Side-chain edits in a minibinder against nicotinamide-nucleotide adenylyltransferase

The surface covered by the binder was a largely nonpolar helical face of nicotinamide-nucleotide adenylyltransferase from Desulfovibrionaceae, together with a neighbouring strand and loops. All structures and binding outcomes described here were computed, and none was measured.

Target sequence: MHPLGFIHGRFQVLHNDHLVYLLAGKALCERLIIGVTNPDAASTREELTNPERSSRENNPLSFEERKAMIEAALMEAGVDRHAFSVIPFPINCPEMLEGCAPREAVYYLTIYDDWGREKRKRFEGLGLTTHVMWERPQSEKGISGTDVRAAIREDGEWRSLVPPAVATLVDRWHLADRFRQLS

Starting binder sequence (71 residues): MVRLTDEERAQAKRQYDLISSLFEARYPGRKFDDEEVASDSGNFPGDAFKIIMKENFGMSDDDIVDFVRSQ

Folding the sequences together gives this model.
């Protein structure tokens, strides 16, 4: 068991496969730091090269909203509030990333495609310690954040795709209306 | 053979129920049973489940198979 683990994701919106991913990472360490990628438009380089509307459709939640979802889902799953923390993690902006990456952590990764392999190379290139929890074919990649957002927008069967605490926040924040306005 | 308190057993069951649900949704018509957990072919829900059971409950590979079989 590692003293400090690090795991990251976009979590636009947090779904059940994200929860499993976070719980597996938490099981490997005493304390888990969760990095939220693309924390805002100013720190996301890829958004500067793409249409603003397309970028907003793919990133409808603020850092603070995603942090609240992660906290609610992990506590609902029985993880002690003091056993994790949530931080911004601008993975696509190396200059900012180098300043916020906790160097003493073990960086947990899952690999389904070339992007996952590239992320591992980036972390190792920064001198960070990595641990691949699993590597599977892309065909075995589970719930898609894009599909969850589409299901919420279209009143499909999305509730079974997310933790109950997340479903509550989707309702409370009227995210179905927000997602319709952005599409 | 791992020994669990009643509380630990309930926690392990909650993890099993979550993972089993995700597996069955992902693979319609398949069950997250002891044969699936014992398989070397692997799958994302199964990989995560094995990590969780080993690290949170001290289960060996055989303990995990026995646990699932008892569900």

At the start, L18, I19 and L22 of binder helix 1 gathered around target V20. In binder helix 3, F44, D47, A48 and I51 met target W134, while I51, I52, E55 and N56 covered the helical stretch from target L23 to L28. Each mutant was made from the best design so far, called the template, and compared with it. Edits always refer to the binder.

Mutant 1. For N43D+I51T+I52K+E55D, predicted binding deteriorated sharply relative to the template. No reliable pose was obtained, so the new contacts were unknown. In helix 3, binder I51 had covered target A24, L28, M133 and W134, and I52 had covered L23 and A24. Binder E55 had rested on target A27 and L28, whereas loop residue N43 was peripheral. Placing a hydroxyl and a charge against nonpolar surface was a plausible cause, although no single edit could be blamed.

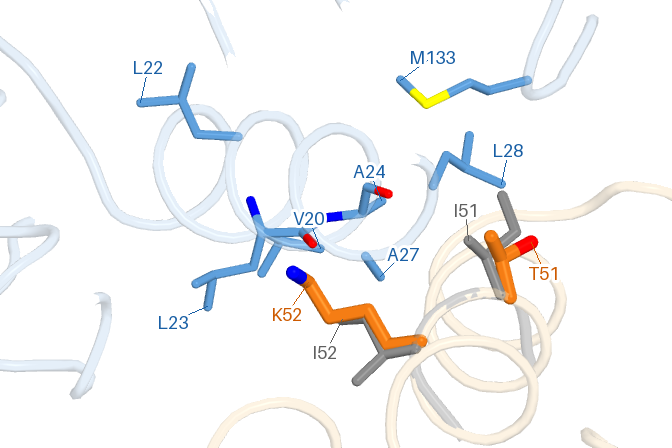
Binder I52K and I51T on the template's pose near target L23, A24 and L28, with old side chains gray, new ones orange and target residues blue. Each close-up shows one of several predicted models, with close polar atoms joined by dashes; the text goes by what most predictions agree on, which may be fewer bonds.

Mutant 2. Modelled with the target, L22E+I52F was seemingly a much weaker binder, and its placement was uncertain. Binder L22 had lain against target N16 and V20. A glutamate there would bring negative charge near target D17, while phenylalanine at 52 might crowd target L23 and A24. Either could have been responsible.

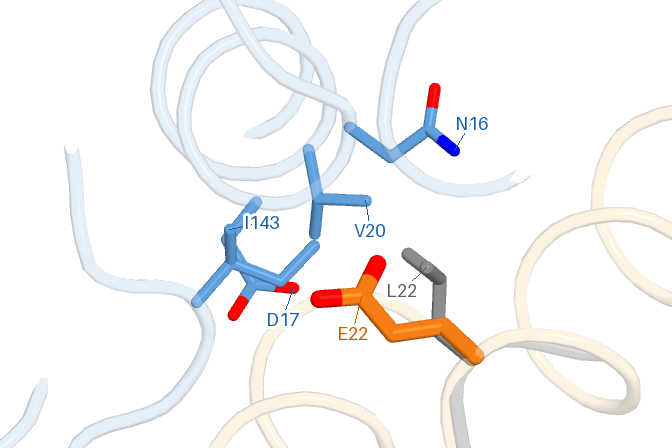
Binder L22E, overlaid on the template's pose, with target N16, D17, V20 and I143.

Mutant 3. The computed verdict on A38G+S41D was a gain, and this mutant became the template. Binder position 38, in helix 2, made no lasting target contact before or after. In the following loop, the backbone hydrogen bond from S41 to target R136 gave way to a glancing contact from D41, and binder R14 newly reached target A77. Aspartate near an arginine may have been electrostatically favorable, but no salt bridge appeared and the contacts did not clearly explain the gain.

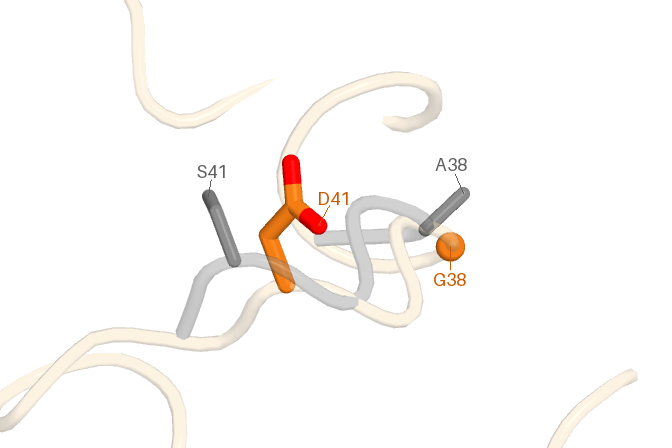
Binder S41D and A38G, with no target residue close enough to be drawn.

Mutant 4. Set against the template, Q15E+E55D was far inferior in predicted binding. In helix 1, binder Q15 had hydrogen-bonded to the backbone of target A77, whereas E15 only brushed L23. Glutamate lacks the amide donor of glutamine, which could account for the missing bond. The shorter binder D55 kept target A27 but no longer reached L28, and binder R14 lost target A77. Both helices thus gave up contacts, and their shares of the loss were unresolved.

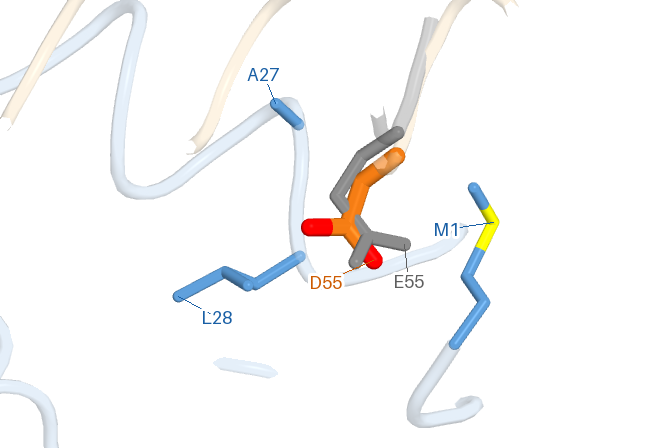
Binder E55D with target M1, A27 and L28.

Mutant 5. Introduced into the template, A48T+I51Q produced a large loss in predicted binding, with no dependable pose. Binder A48 had touched target W134, and I51 had spanned A24, L28 and W134. Both replacements put polar groups against this hydrophobic patch, where shedding water was probably costly. As in mutant 1, a polar residue at 51 accompanied the loss without being tested alone.

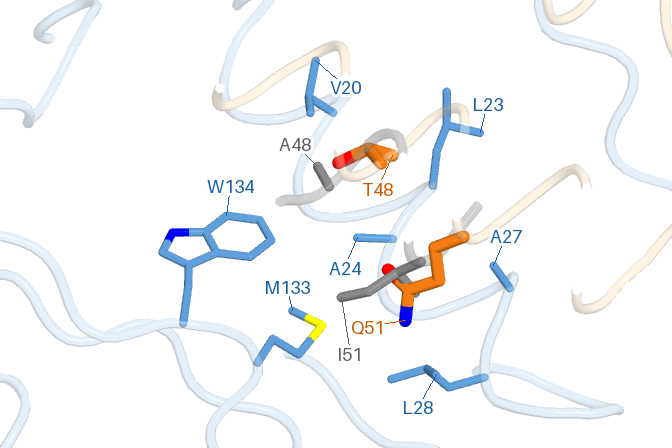
Binder I51Q and A48T with target residues including A24, L28, M133 and W134.

Mutant 6. With R14E+L22F+G42M+A48L, the binder was predicted to be far looser than the template and could not be placed reliably. Binder R14 had contacted target A77, L22 had met N16 and V20, G42 had grazed R136, and A48 had touched W134. Charge reversal near target E76, branched or aromatic bulk at the interface, and removal of a flexible loop glycine were all possible causes.

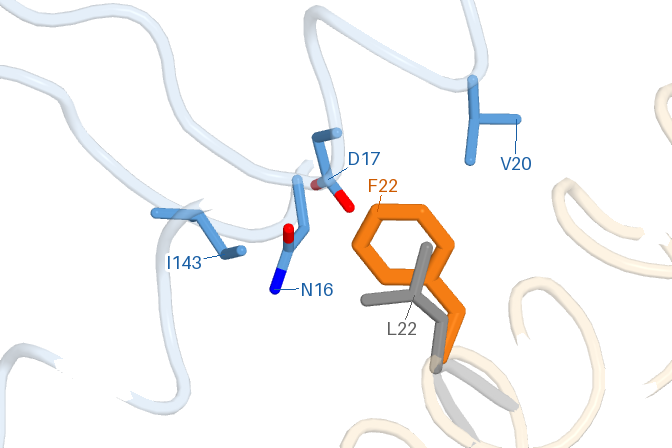
Binder L22F, overlaid on the template's pose, with target N16, D17, V20 and I143.

Mutant 7. For D41Q+N43Q+F44L+E55S, computed binding deteriorated. Binder L44 kept target D17 and W134 but lost V20, suggesting that leucine filled this site less fully than phenylalanine. Binder S55 hydrogen-bonded to the backbone of target A27 but gave up L28. In the binder loop, Q41 had no lasting contact and Q43 remained marginal. Binder L18 also shifted from target L19 and V20 to L23 and A77. The new hydrogen bond evidently did not offset the other changes.

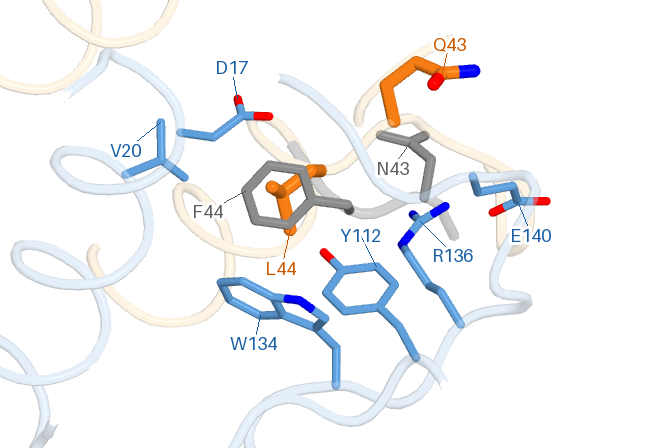
Binder F44L and N43Q with target residues including D17, V20, W134 and R136.

Mutant 8. In the modelled complex, D47W was seemingly a stronger binder, and it was carried forward. Binder D47, in helix 3, had touched target W134 and formed a salt bridge with R136. W47 gave up that bridge and lay against both M133 and W134. This single edit suggested that a broad aromatic ring was worth more here than an exposed ion pair. Elsewhere, binder Q11 gained a hydrogen bond to the backbone of target G78, Q15 reached L23, and L22 reached D17. Binder A48 and I51 lost target W134, and F44 lost D17.

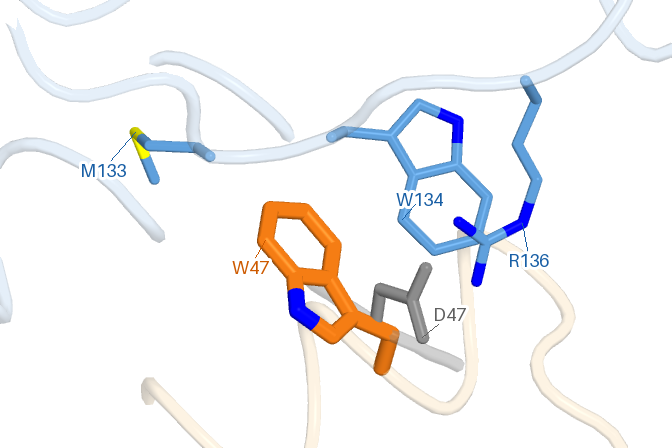
Binder D47W with target M133, W134 and R136.

Mutant 9. The computed verdict on N43R was a loss. Binder N43 had only grazed target W134, and R43 found no stable partner. Binder F44 and P45 picked up target D17 and V20, respectively, but helix 1 lost contacts with target D17, V20 and L23. The loop may have influenced how the helices were seated, although the local contacts offered no explanation.

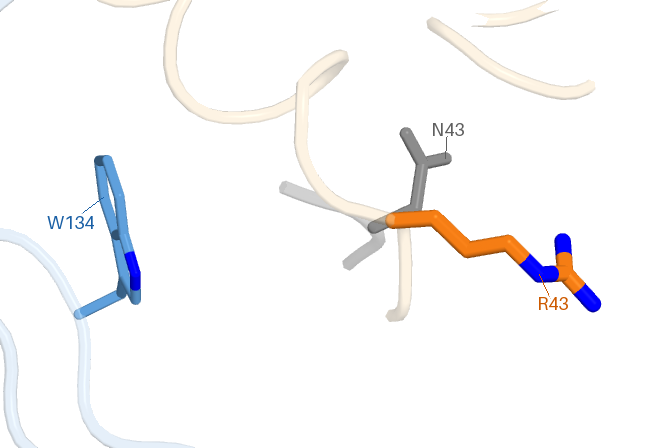
Binder N43R with target W134.

Mutant 10. Compared with the template, S39D was far inferior in predicted binding. Neither residue at this binder loop position made a persistent target contact. Nevertheless, binder Q11 lost its hydrogen bond to target G78, Q15 lost L23, and L18 lost V20. The effect was presumably indirect, perhaps through a change in loop shape from adding charge to an already acidic segment.

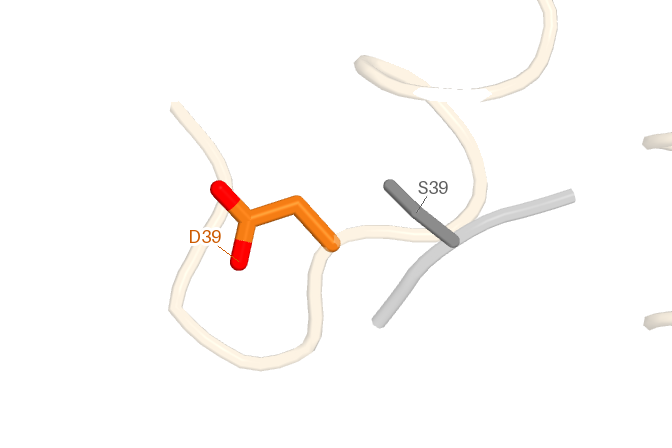
Binder S39D, with no target residue close enough to be drawn.

Mutant 11. Introducing Q15Y+L18I+I19V+E55K produced a gain in predicted binding, giving a new template. Binder Y15 retained target L23 without the hydrogen bond to A77, so that bond was not indispensable. Binder I18 kept target L19 and exchanged N16 and V20 for L23 and A77, while V19 still met V20. Binder K55 covered target A27 and L28 as glutamate had, consistent with a need for side-chain length that aspartate and serine had not met. Hydrogen bonds from binder Q11 to target G78 and from G42 to R136 disappeared, as did the contact of N56 with A27. Better nonpolar fit around target L23 may have contributed, but no edit was isolated.

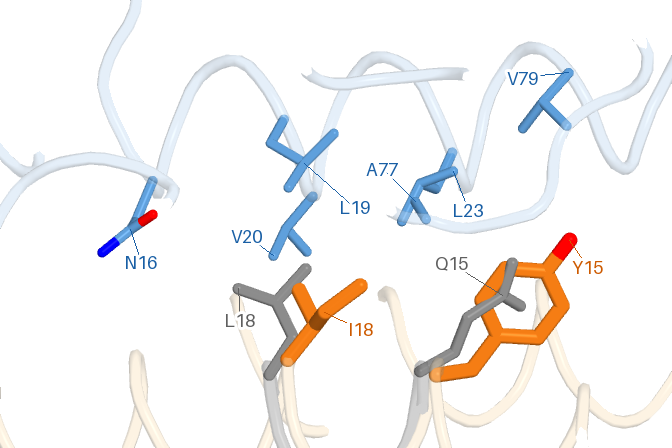
Binder L18I and Q15Y with target residues including L19, V20, L23 and A77.

Mutant 12. With R14K+A48M+I51V+N56D, the binder was predicted to be about as tight as the template, which was retained. Binder A48 had only skimmed target V20 and A24, whereas M48 reached both, along with M133 and W134. Its flexible, unbranched chain may have fitted where threonine and leucine might not. Binder V51 kept target A24 and L28, and K14 and D56 made firmer contact with target A77 and A27, respectively. However, binder W47 lost target M133 and I18 lost L23, possibly cancelling any benefit.

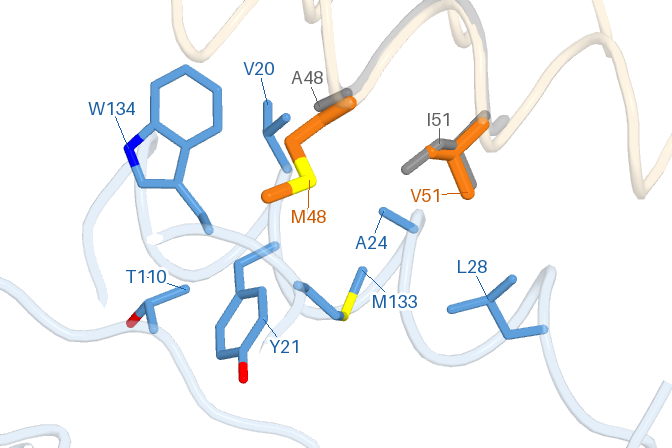
Binder A48M and I51V with target residues including V20, A24, L28, M133 and W134.

Mutant 13. For R14I, predicted binding persisted essentially unchanged, and the edit was not adopted. Binder R14 had brushed target E76, A77 and G78, while I14 settled against A77. This rim position apparently needed no positive charge and gained little from a small nonpolar contact.

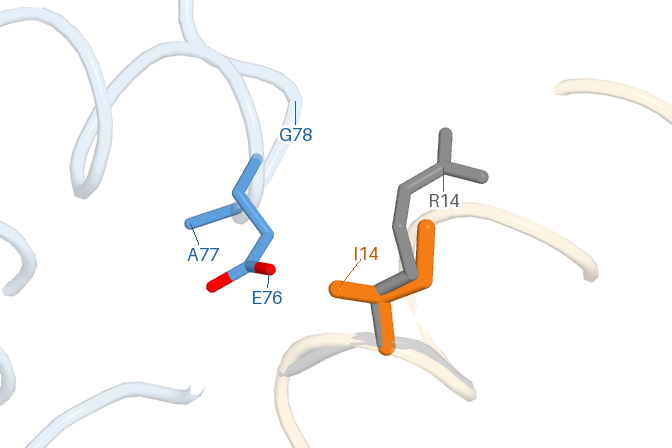
Binder R14I with target E76, A77 and G78.

Mutant 14. Modelled with the target, F44W+A48R was seemingly a much weaker binder, with no credible pose. Binder F44 had nestled among target V20, Y21 and W134, with A48 lying near V20 and A24. The larger indole may have overfilled the site, or arginine may have carried charge into a nonpolar space. The two effects could not be separated.

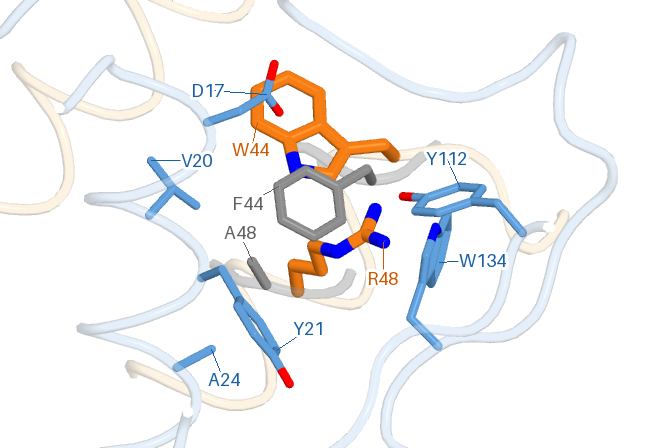
Binder F44W and A48R, overlaid on the template's pose, with target residues including V20, Y21, A24 and W134.

Mutant 15. The computed verdict on I51V+I52M was neutral, and the template stayed. Binder V51 again preserved the contacts with target A24 and L28. Binder M52 kept target L23 and traded A24 for V20. Both positions therefore appeared to tolerate modest changes among nonpolar, nonaromatic side chains.

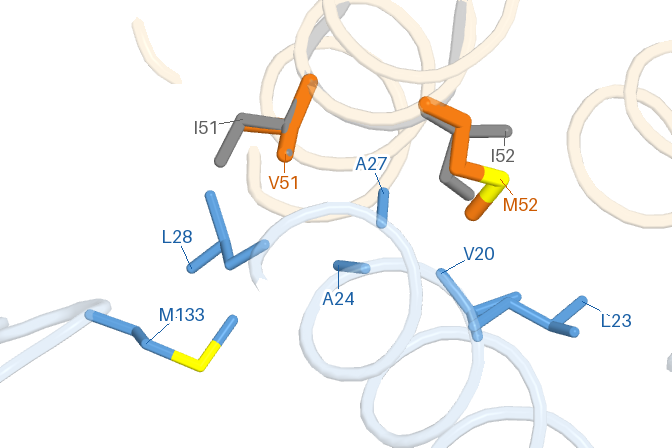
Binder I52M and I51V with target residues including V20, L23, A24 and L28.

The best design overall was mutant 11, which carried Q15Y+L18I+I19V+A38G+S41D+D47W+E55K relative to the start. It was predicted to bind far better than the starting design, with a confidently modelled interface.

Final binder sequence: MVRLTDEERAQAKRYYDIVSSLFEARYPGRKFDDEEVGSDDGNFPGWAFKIIMKKNFGMSDDDIVDFVRSQ

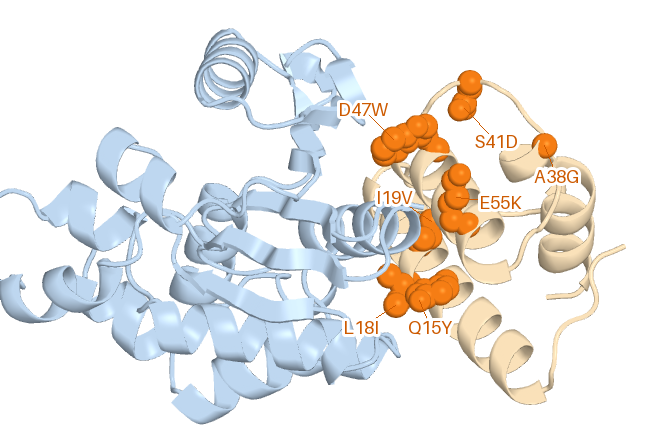
The final complex, with the target pale blue, the binder pale orange and side chains that differ from the start as orange spheres.

Taken together, the predictions favored nonpolar coverage of target L19, V20, L23, A24 and L28, extended over M133 and W134. In binder helix 1, this came from an aromatic Y15 and aliphatic I18, V19 and L22. Polar contacts lay at the edges, where binder Q11 hydrogen-bonded to the backbone of target A77 and R26 formed a salt bridge with D17. In binder helix 3, the favored residues were phenylalanine at 44, isoleucine or valine at 51, isoleucine or methionine at 52, and a long chain such as lysine at 55. Tryptophan at 47 was the only improvement traced to a single edit, and position 48 accepted alanine or methionine.

The predictions disfavored binder S39D and N43R individually, even though neither position had much contact with the target. On the weaker evidence of combined edits, they also argued against polar or charged residues at binder positions 22, 48, 51 and 52, aromatic bulk at 22 or 52, resizing F44, acids at 14 or 15, and short side chains at 55.